# Fitting a minibinder to a methionine-rich helical surface

A surface rich in methionine and leucine offers plenty of nonpolar area to bury, but its flexible side chains do little to dictate a partner's shape. A binder must fit them while accommodating the polar groups nearby. This is the problem posed by the nucleoid-associated protein LL0120 from Lactococcus lactis subsp. lactis. All structures and outcomes here come from computation, and none has been measured.

Target sequence: MMNMQSMMKQAQKLQKQMQVSQEEIANTTFVGKSAQDLVTVEFSGDRTLKSLDIKPDVIDPEDPETLQDMVTDAVNDALSQIEKVTEQKLGKFTKGLPF

The starting minibinder, 94 residues long: SGYLEALEEAIEEAEEAIENEEDLSDVQIAALVMFMVEIMKELAKEGIEFPISDEDLEDILEELIKRVKDEFLKRFLKALVKKGFEYVEEKRNQ

Each round makes replacements in the incumbent, the best design so far, and is judged against it. Residues belong to the binder unless marked as the target's.

## 1. V27A

V27, in helix 2, rests against target M8, A11, Q12 and Q15. Shortening it to alanine leaves predicted affinity about the same, and the incumbent stays. A27 only grazes those residues, which suggests that the valine's methyl groups contribute little.

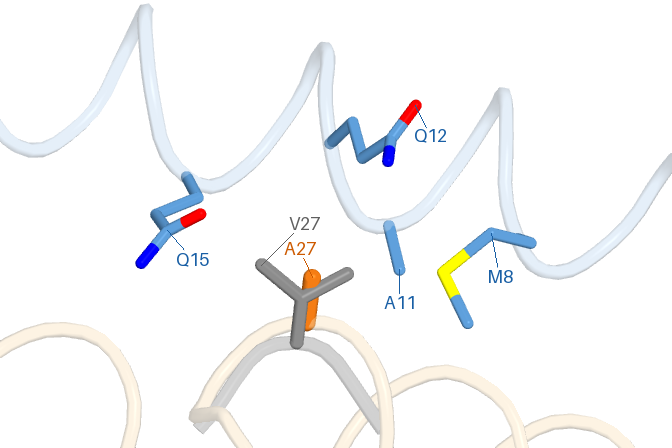
V27A beside target M8, A11, Q12 and Q15, with the old side chain gray, the new one orange and the target's residues blue. The close-ups each come from a single predicted structure, whose polar contacts are dashed; the discussion ignores those that don't recur across predictions.

## 2. A31T/L32K/D70N

A31 touches target M7 and M8, L32 touches target M4, and the loop residue D70 hydrogen-bonds to target Q22. The variant comes out level in the prediction and is set aside. T31 adds contact with target M4 as K32 nearly loses it, so the two may offset each other. N70 keeps the hydrogen bond, which an amide can make without a charge.

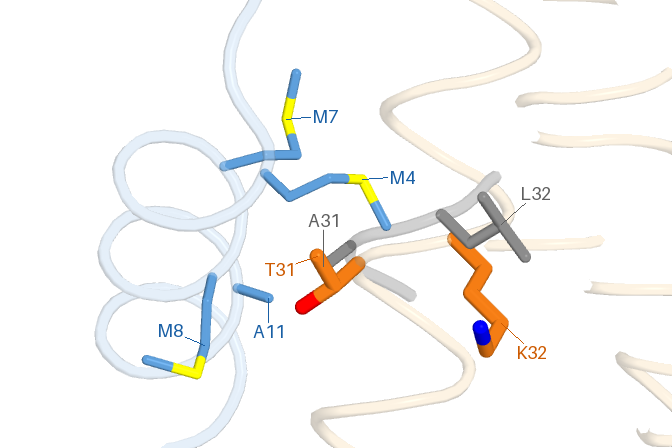
A31T and L32K with target M4, M7, M8 and A11.

## 3. E63R/F72M/K83E

E63, in helix 3, has no lasting target contact. In helix 4, F72 lies among target M18, Q22, T86, K89, L90 and F93, while K83 hydrogen-bonds to the backbone of target T94 and touches target F99.

The set is expected neither to help nor to hurt, and is dropped. M72 reaches only target M18, Q22 and F93, E83 loses the hydrogen bond, and R63 finds no partner. Small opposing effects could be hidden here.

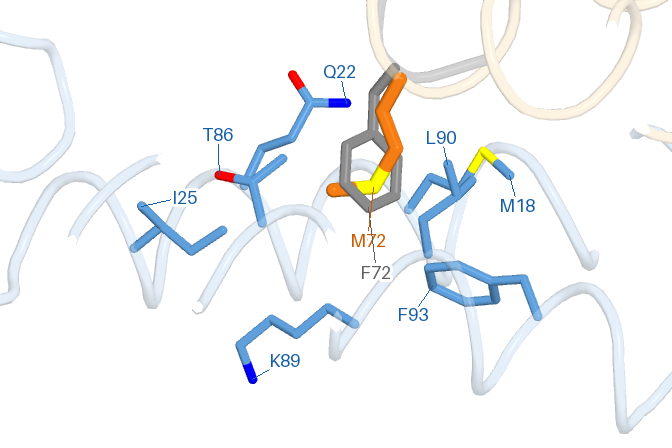
F72M among target M18, Q22, T86, K89, L90 and F93.

## 4. F72M

Now F72, which spans target helices from M18 to F93, is replaced alone. Predicted affinity is slightly higher, and the variant becomes the incumbent. M72 retains only target M18 and Q22, so the contacts do not explain the gain.

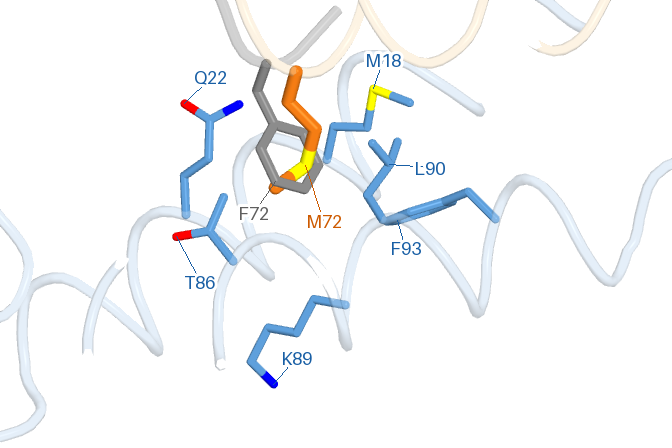
F72M with target M18, Q22, L90 and F93.

## 5. Q28E/E38Y/M72F

In helix 2, Q28 touches target M8 and E38 merely brushes target M7. M72 lies against target M18 and Q22. This combination outperforms the incumbent in silico, and all three replacements are carried forward.

Y38 hydrogen-bonds to the backbone of target M2 and nestles against target M2, M7 and F99, linking the two ends of that chain. E28 still touches target M8, and F72 regains target T86, L90 and F93. Since phenylalanine was slightly disfavored a round earlier, the likeliest contributor is the tyrosine, with a ring to bury and a hydroxyl to pair, although it is not tested alone.

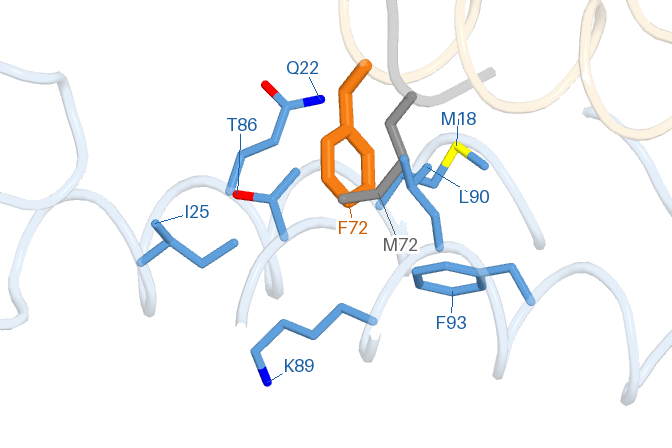
M72F among target M18, Q22, T86, L90 and F93.

## 6. K41M/E71P/A79L

K41 hydrogen-bonds to the backbone of target F99, while E71 and A79, in helix 4, make no steady target contact. The prediction is a tie, so the incumbent stands. L79 reaches target L90 and T94, but M41 trades its hydrogen bond for nonpolar contact with target F99, and D70 releases target Q22. The added burial may balance the lost polar bonds.

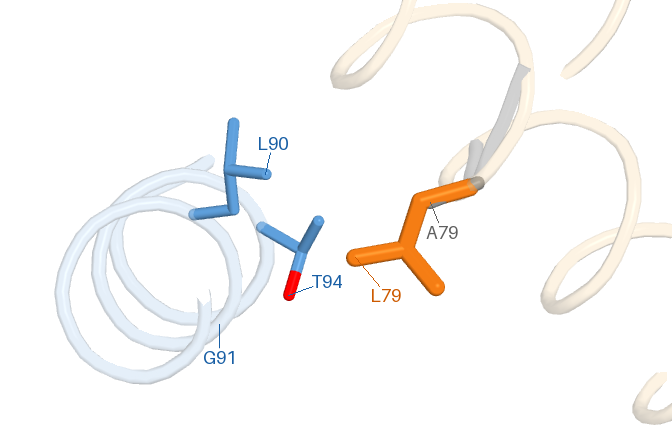
A79L near target L90, G91 and T94.

## 7. E8K/E58K/R75Q

E8 and E58, in helices 1 and 3, do not engage the target. R75, in helix 4, forms salt bridges with target E83 and E87 and leans on target L90. The variant comes out behind in the prediction and is discarded.

Q75 still touches target L90, but a neutral amide cannot form salt bridges. Their loss is the probable cause, though the other two replacements reverse charges and could contribute.

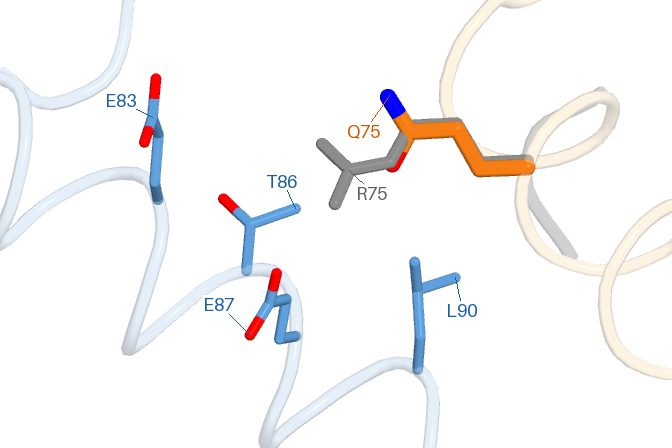
R75Q facing target E83, T86, E87 and L90.

## 8. E22I

E22 sits in a loop with no regular target partner. Predicted affinity hardly moves, and the glutamate stays. I22 makes no steady contact either, so its nonpolar side chain presumably has nothing on the target to cover.

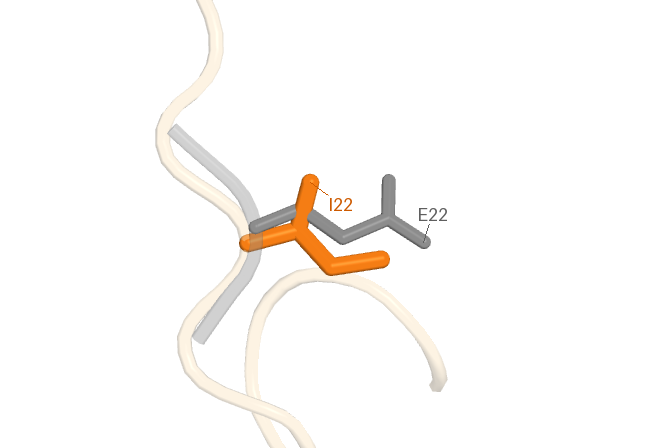
E22I, with no target residue near enough to draw.

## 9. G2Y/Y3L/A6S

At the start of helix 1, Y3 touches target M1, which G2 and A6 only skim. The variant matches the incumbent in silico and is not kept. Both Y2 and L3 now lie against target M1. Chain ends are often mobile, which may be why extra contact here earns so little.

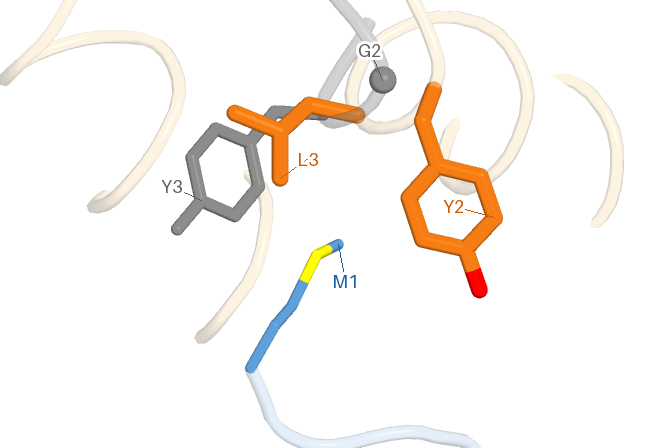
G2Y and Y3L around target M1.

## 10. M34L

From the middle of helix 2, M34 reaches target M7, Q10, A11, L14 and F99. Leucine is expected to make little difference, and methionine is retained. L34 meets target A11, L97 and F99, suggesting that this patch can accommodate nonpolar side chains of either shape.

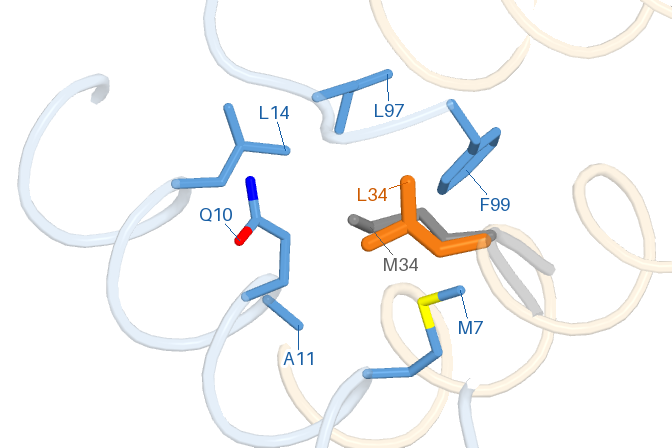
M34L with target M7, Q10, A11, L14, L97 and F99.

## 11. E15R/E63G/K83E

E15 and E63 lack steady target contacts, and K83 now just rests on target T94. The designs come out even in the prediction, leaving the incumbent in place. None of the new residues engages the target, while V37 and K41 settle against target F99. The lysine at 83 appears dispensable.

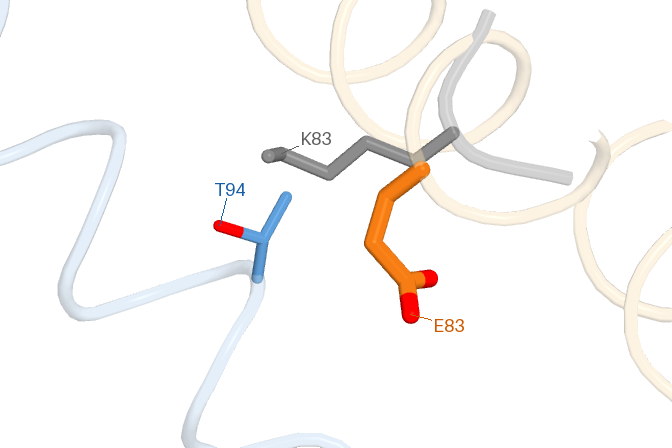
K83E beside target T94.

## 12. V27A/F35S/K83Q

V27 touches target A11, Q12 and Q15; F35, also in helix 2, covers target N3, M4 and M7; and K83 touches target T94. Predicted affinity is slightly lower, so the set is dropped.

A27 and Q83 make only glancing contacts, and S35 keeps just target M7. L32 also leaves target M4, and Y38 loses its hydrogen bond. Because earlier changes at 27 and 83 were tolerated, suspicion falls on the missing ring at 35.

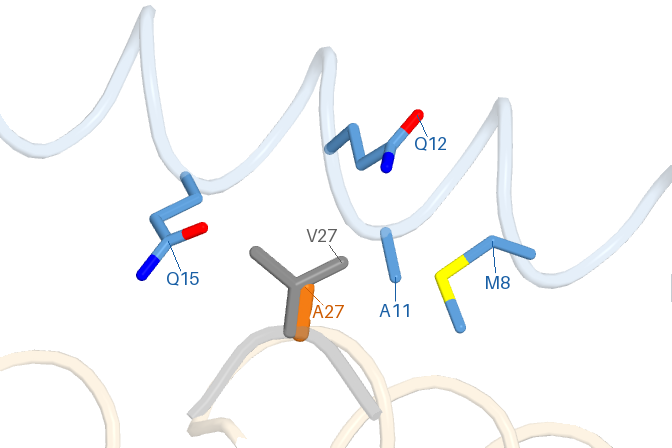
V27A opposite target M8, A11, Q12 and Q15.

## 13. F35M/Y38E/E42Q

F35 covers target N3, M4 and M7. Y38 bonds to the backbone of target M2 and touches target M2, M7 and F99, while E42 has no steady partner. The variant underperforms by a wide margin in silico and is rejected.

M35 still finds target M1, M4 and M7, and Q42 stays unengaged, but E38 only brushes target P98. Exchanging a ring for a carboxylate in nonpolar surroundings probably does most of the harm, in agreement with round 5.

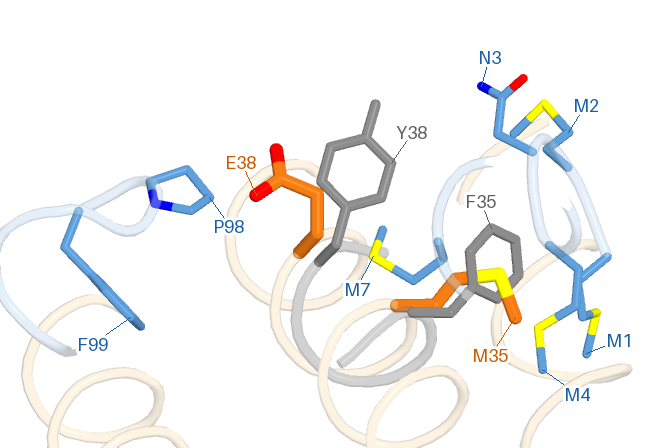
F35M and Y38E with target M1, M2, M4, M7, P98 and F99.

## 14. G2L/A31L/F72L

G2 skims target M1, A31 sits against target M8, and F72 contacts target M18, Q22, T86, L90 and F93. Predicted affinity is far lower, and the incumbent remains.

The binder cannot be placed reliably on the target, so there are no new contacts to interpret. Leucine may crowd position 31, where the smaller threonine was tolerated, or fit position 72 less well than methionine does, but both ideas are conjecture.

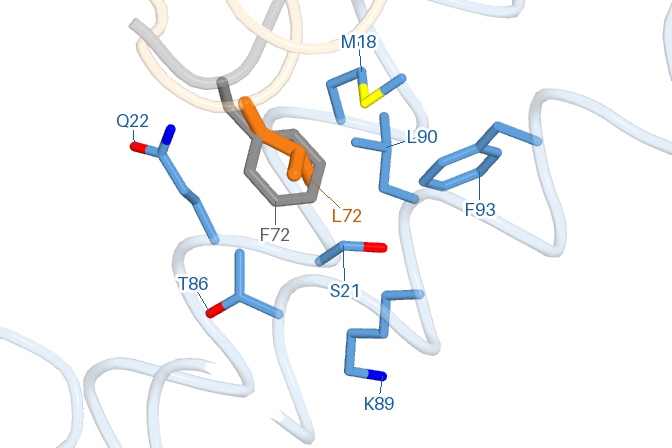
F72L with target M18, Q22, T86, L90 and F93.

## 15. A30L/L73M/K83E

A30, in helix 2, scarcely reaches target A11. In helix 4, L73 touches target M18 and K83 touches target T94. The variant comes out ahead in the prediction and becomes the incumbent.

L30 lies against target A11, L14 and Q15, and M73 extends to target Q15 while keeping target M18. Binder E83 makes no steady contact. Fuller coverage of this target helix is the likely benefit, though the shares of L30 and M73 cannot be separated.

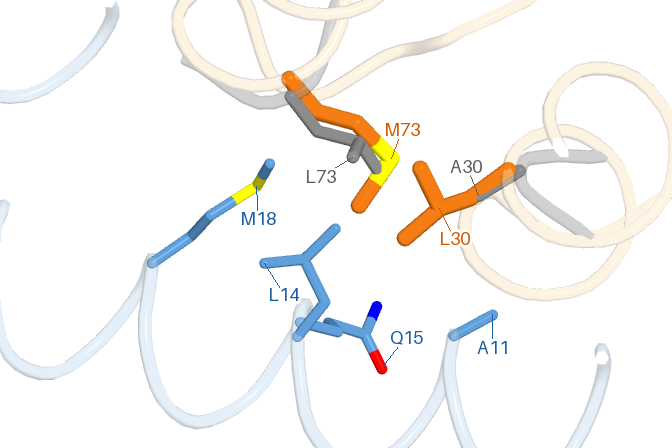
A30L and L73M along target A11, L14, Q15 and M18.

## 16. D70L/F72K/M73V

D70 hydrogen-bonds to target Q22, F72 bridges the target helices bearing M18 and F93, and M73 touches target Q15 and M18. Together these replacements are expected to hurt, and none is kept.

K72 hydrogen-bonds to target S21 but gives up the ring's packing. L70 cannot make the bond to target Q22, V73 hardly reaches target M18, and L30 loses target L14 and Q15. The new polar bond seems poor compensation for this general loosening.

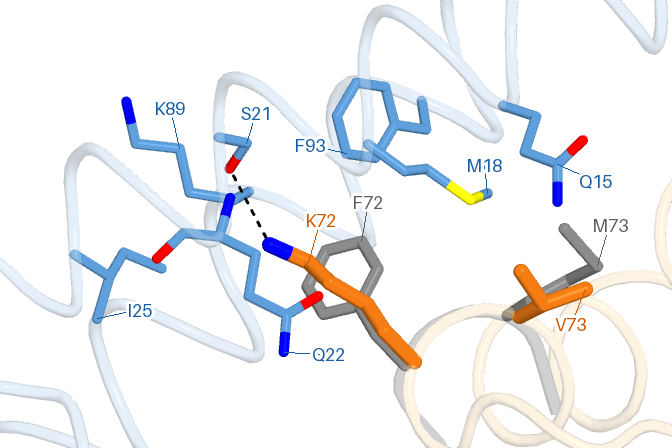
F72K and M73V near target Q15, M18, S21, Q22 and F93.

## 17. D26Q/F35W/K41F

D26 grazes target Q15, F35 covers target N3, M4 and M7, and K41 both touches target F99 and bonds to its backbone. The variant underperforms in silico, so the incumbent holds.

Q26 remains marginal and W35 adds target M2. F41 touches target F99 without the hydrogen bond, M34 and V37 lose that residue, and L32 loses target M4. Since the bond was also absent in the neutral round 6, the likelier problem is that bulky rings displace their neighbors.

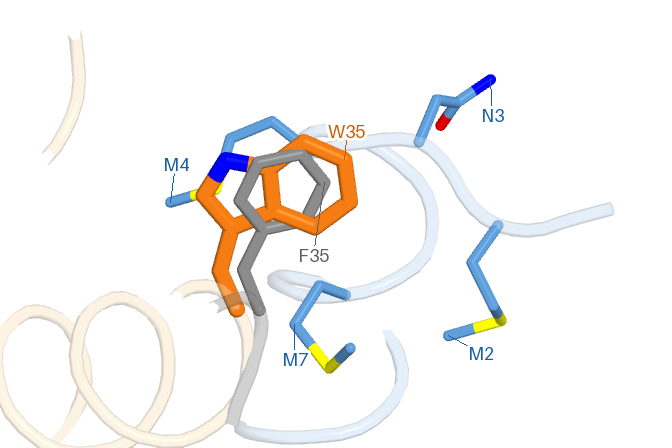
F35W against target M2, N3, M4 and M7.

## What this target wants from a binder

The best design overall is that of round 15. It differs from the start by Q28E/A30L/E38Y/L73M/K83E, and its predicted affinity is far higher.

Final sequence: SGYLEALEEAIEEAEEAIENEEDLSDVEILALVMFMVYIMKELAKEGIEFPISDEDLEDILEELIKRVKDEFMKRFLKALVKEGFEYVEEKRNQ

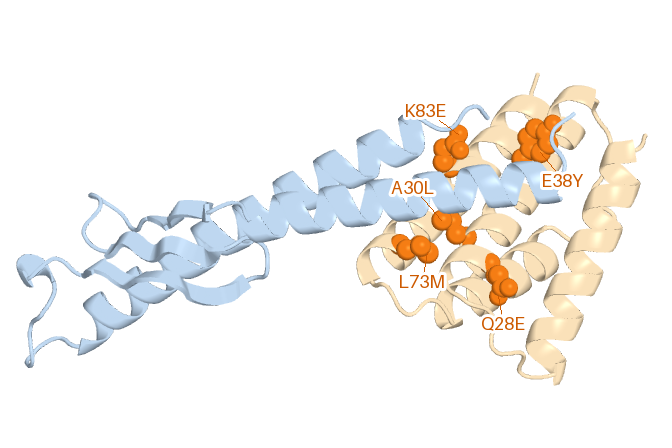
The final complex, with the target pale blue, the binder pale orange and the side chains that differ from the start as orange spheres.

The predictions favor a largely nonpolar face on helices 2 and 4. Tyrosine at 38 links target M2 and M7 to target F99, with phenylalanine at 35 alongside. Leucine at 30 and methionine at 73 cover the target helix from A11 to M18. Position 34 accepts methionine or leucine, and position 72 phenylalanine or methionine. F76, never varied, lies against target L14, M18, F93, T94 and L97. Among polar contacts, the models favor arginine at 75 opposite target E83 and E87.

The predictions argue against a carboxylate at 38, lysine at 72 and loss of the charge at 75. More tentatively, they disfavor serine at 35 and extra bulk at 31, 35 or 41. These warnings all rest on combined replacements. Nonpolar additions at loop position 22 or around target M1 bring no predicted gain.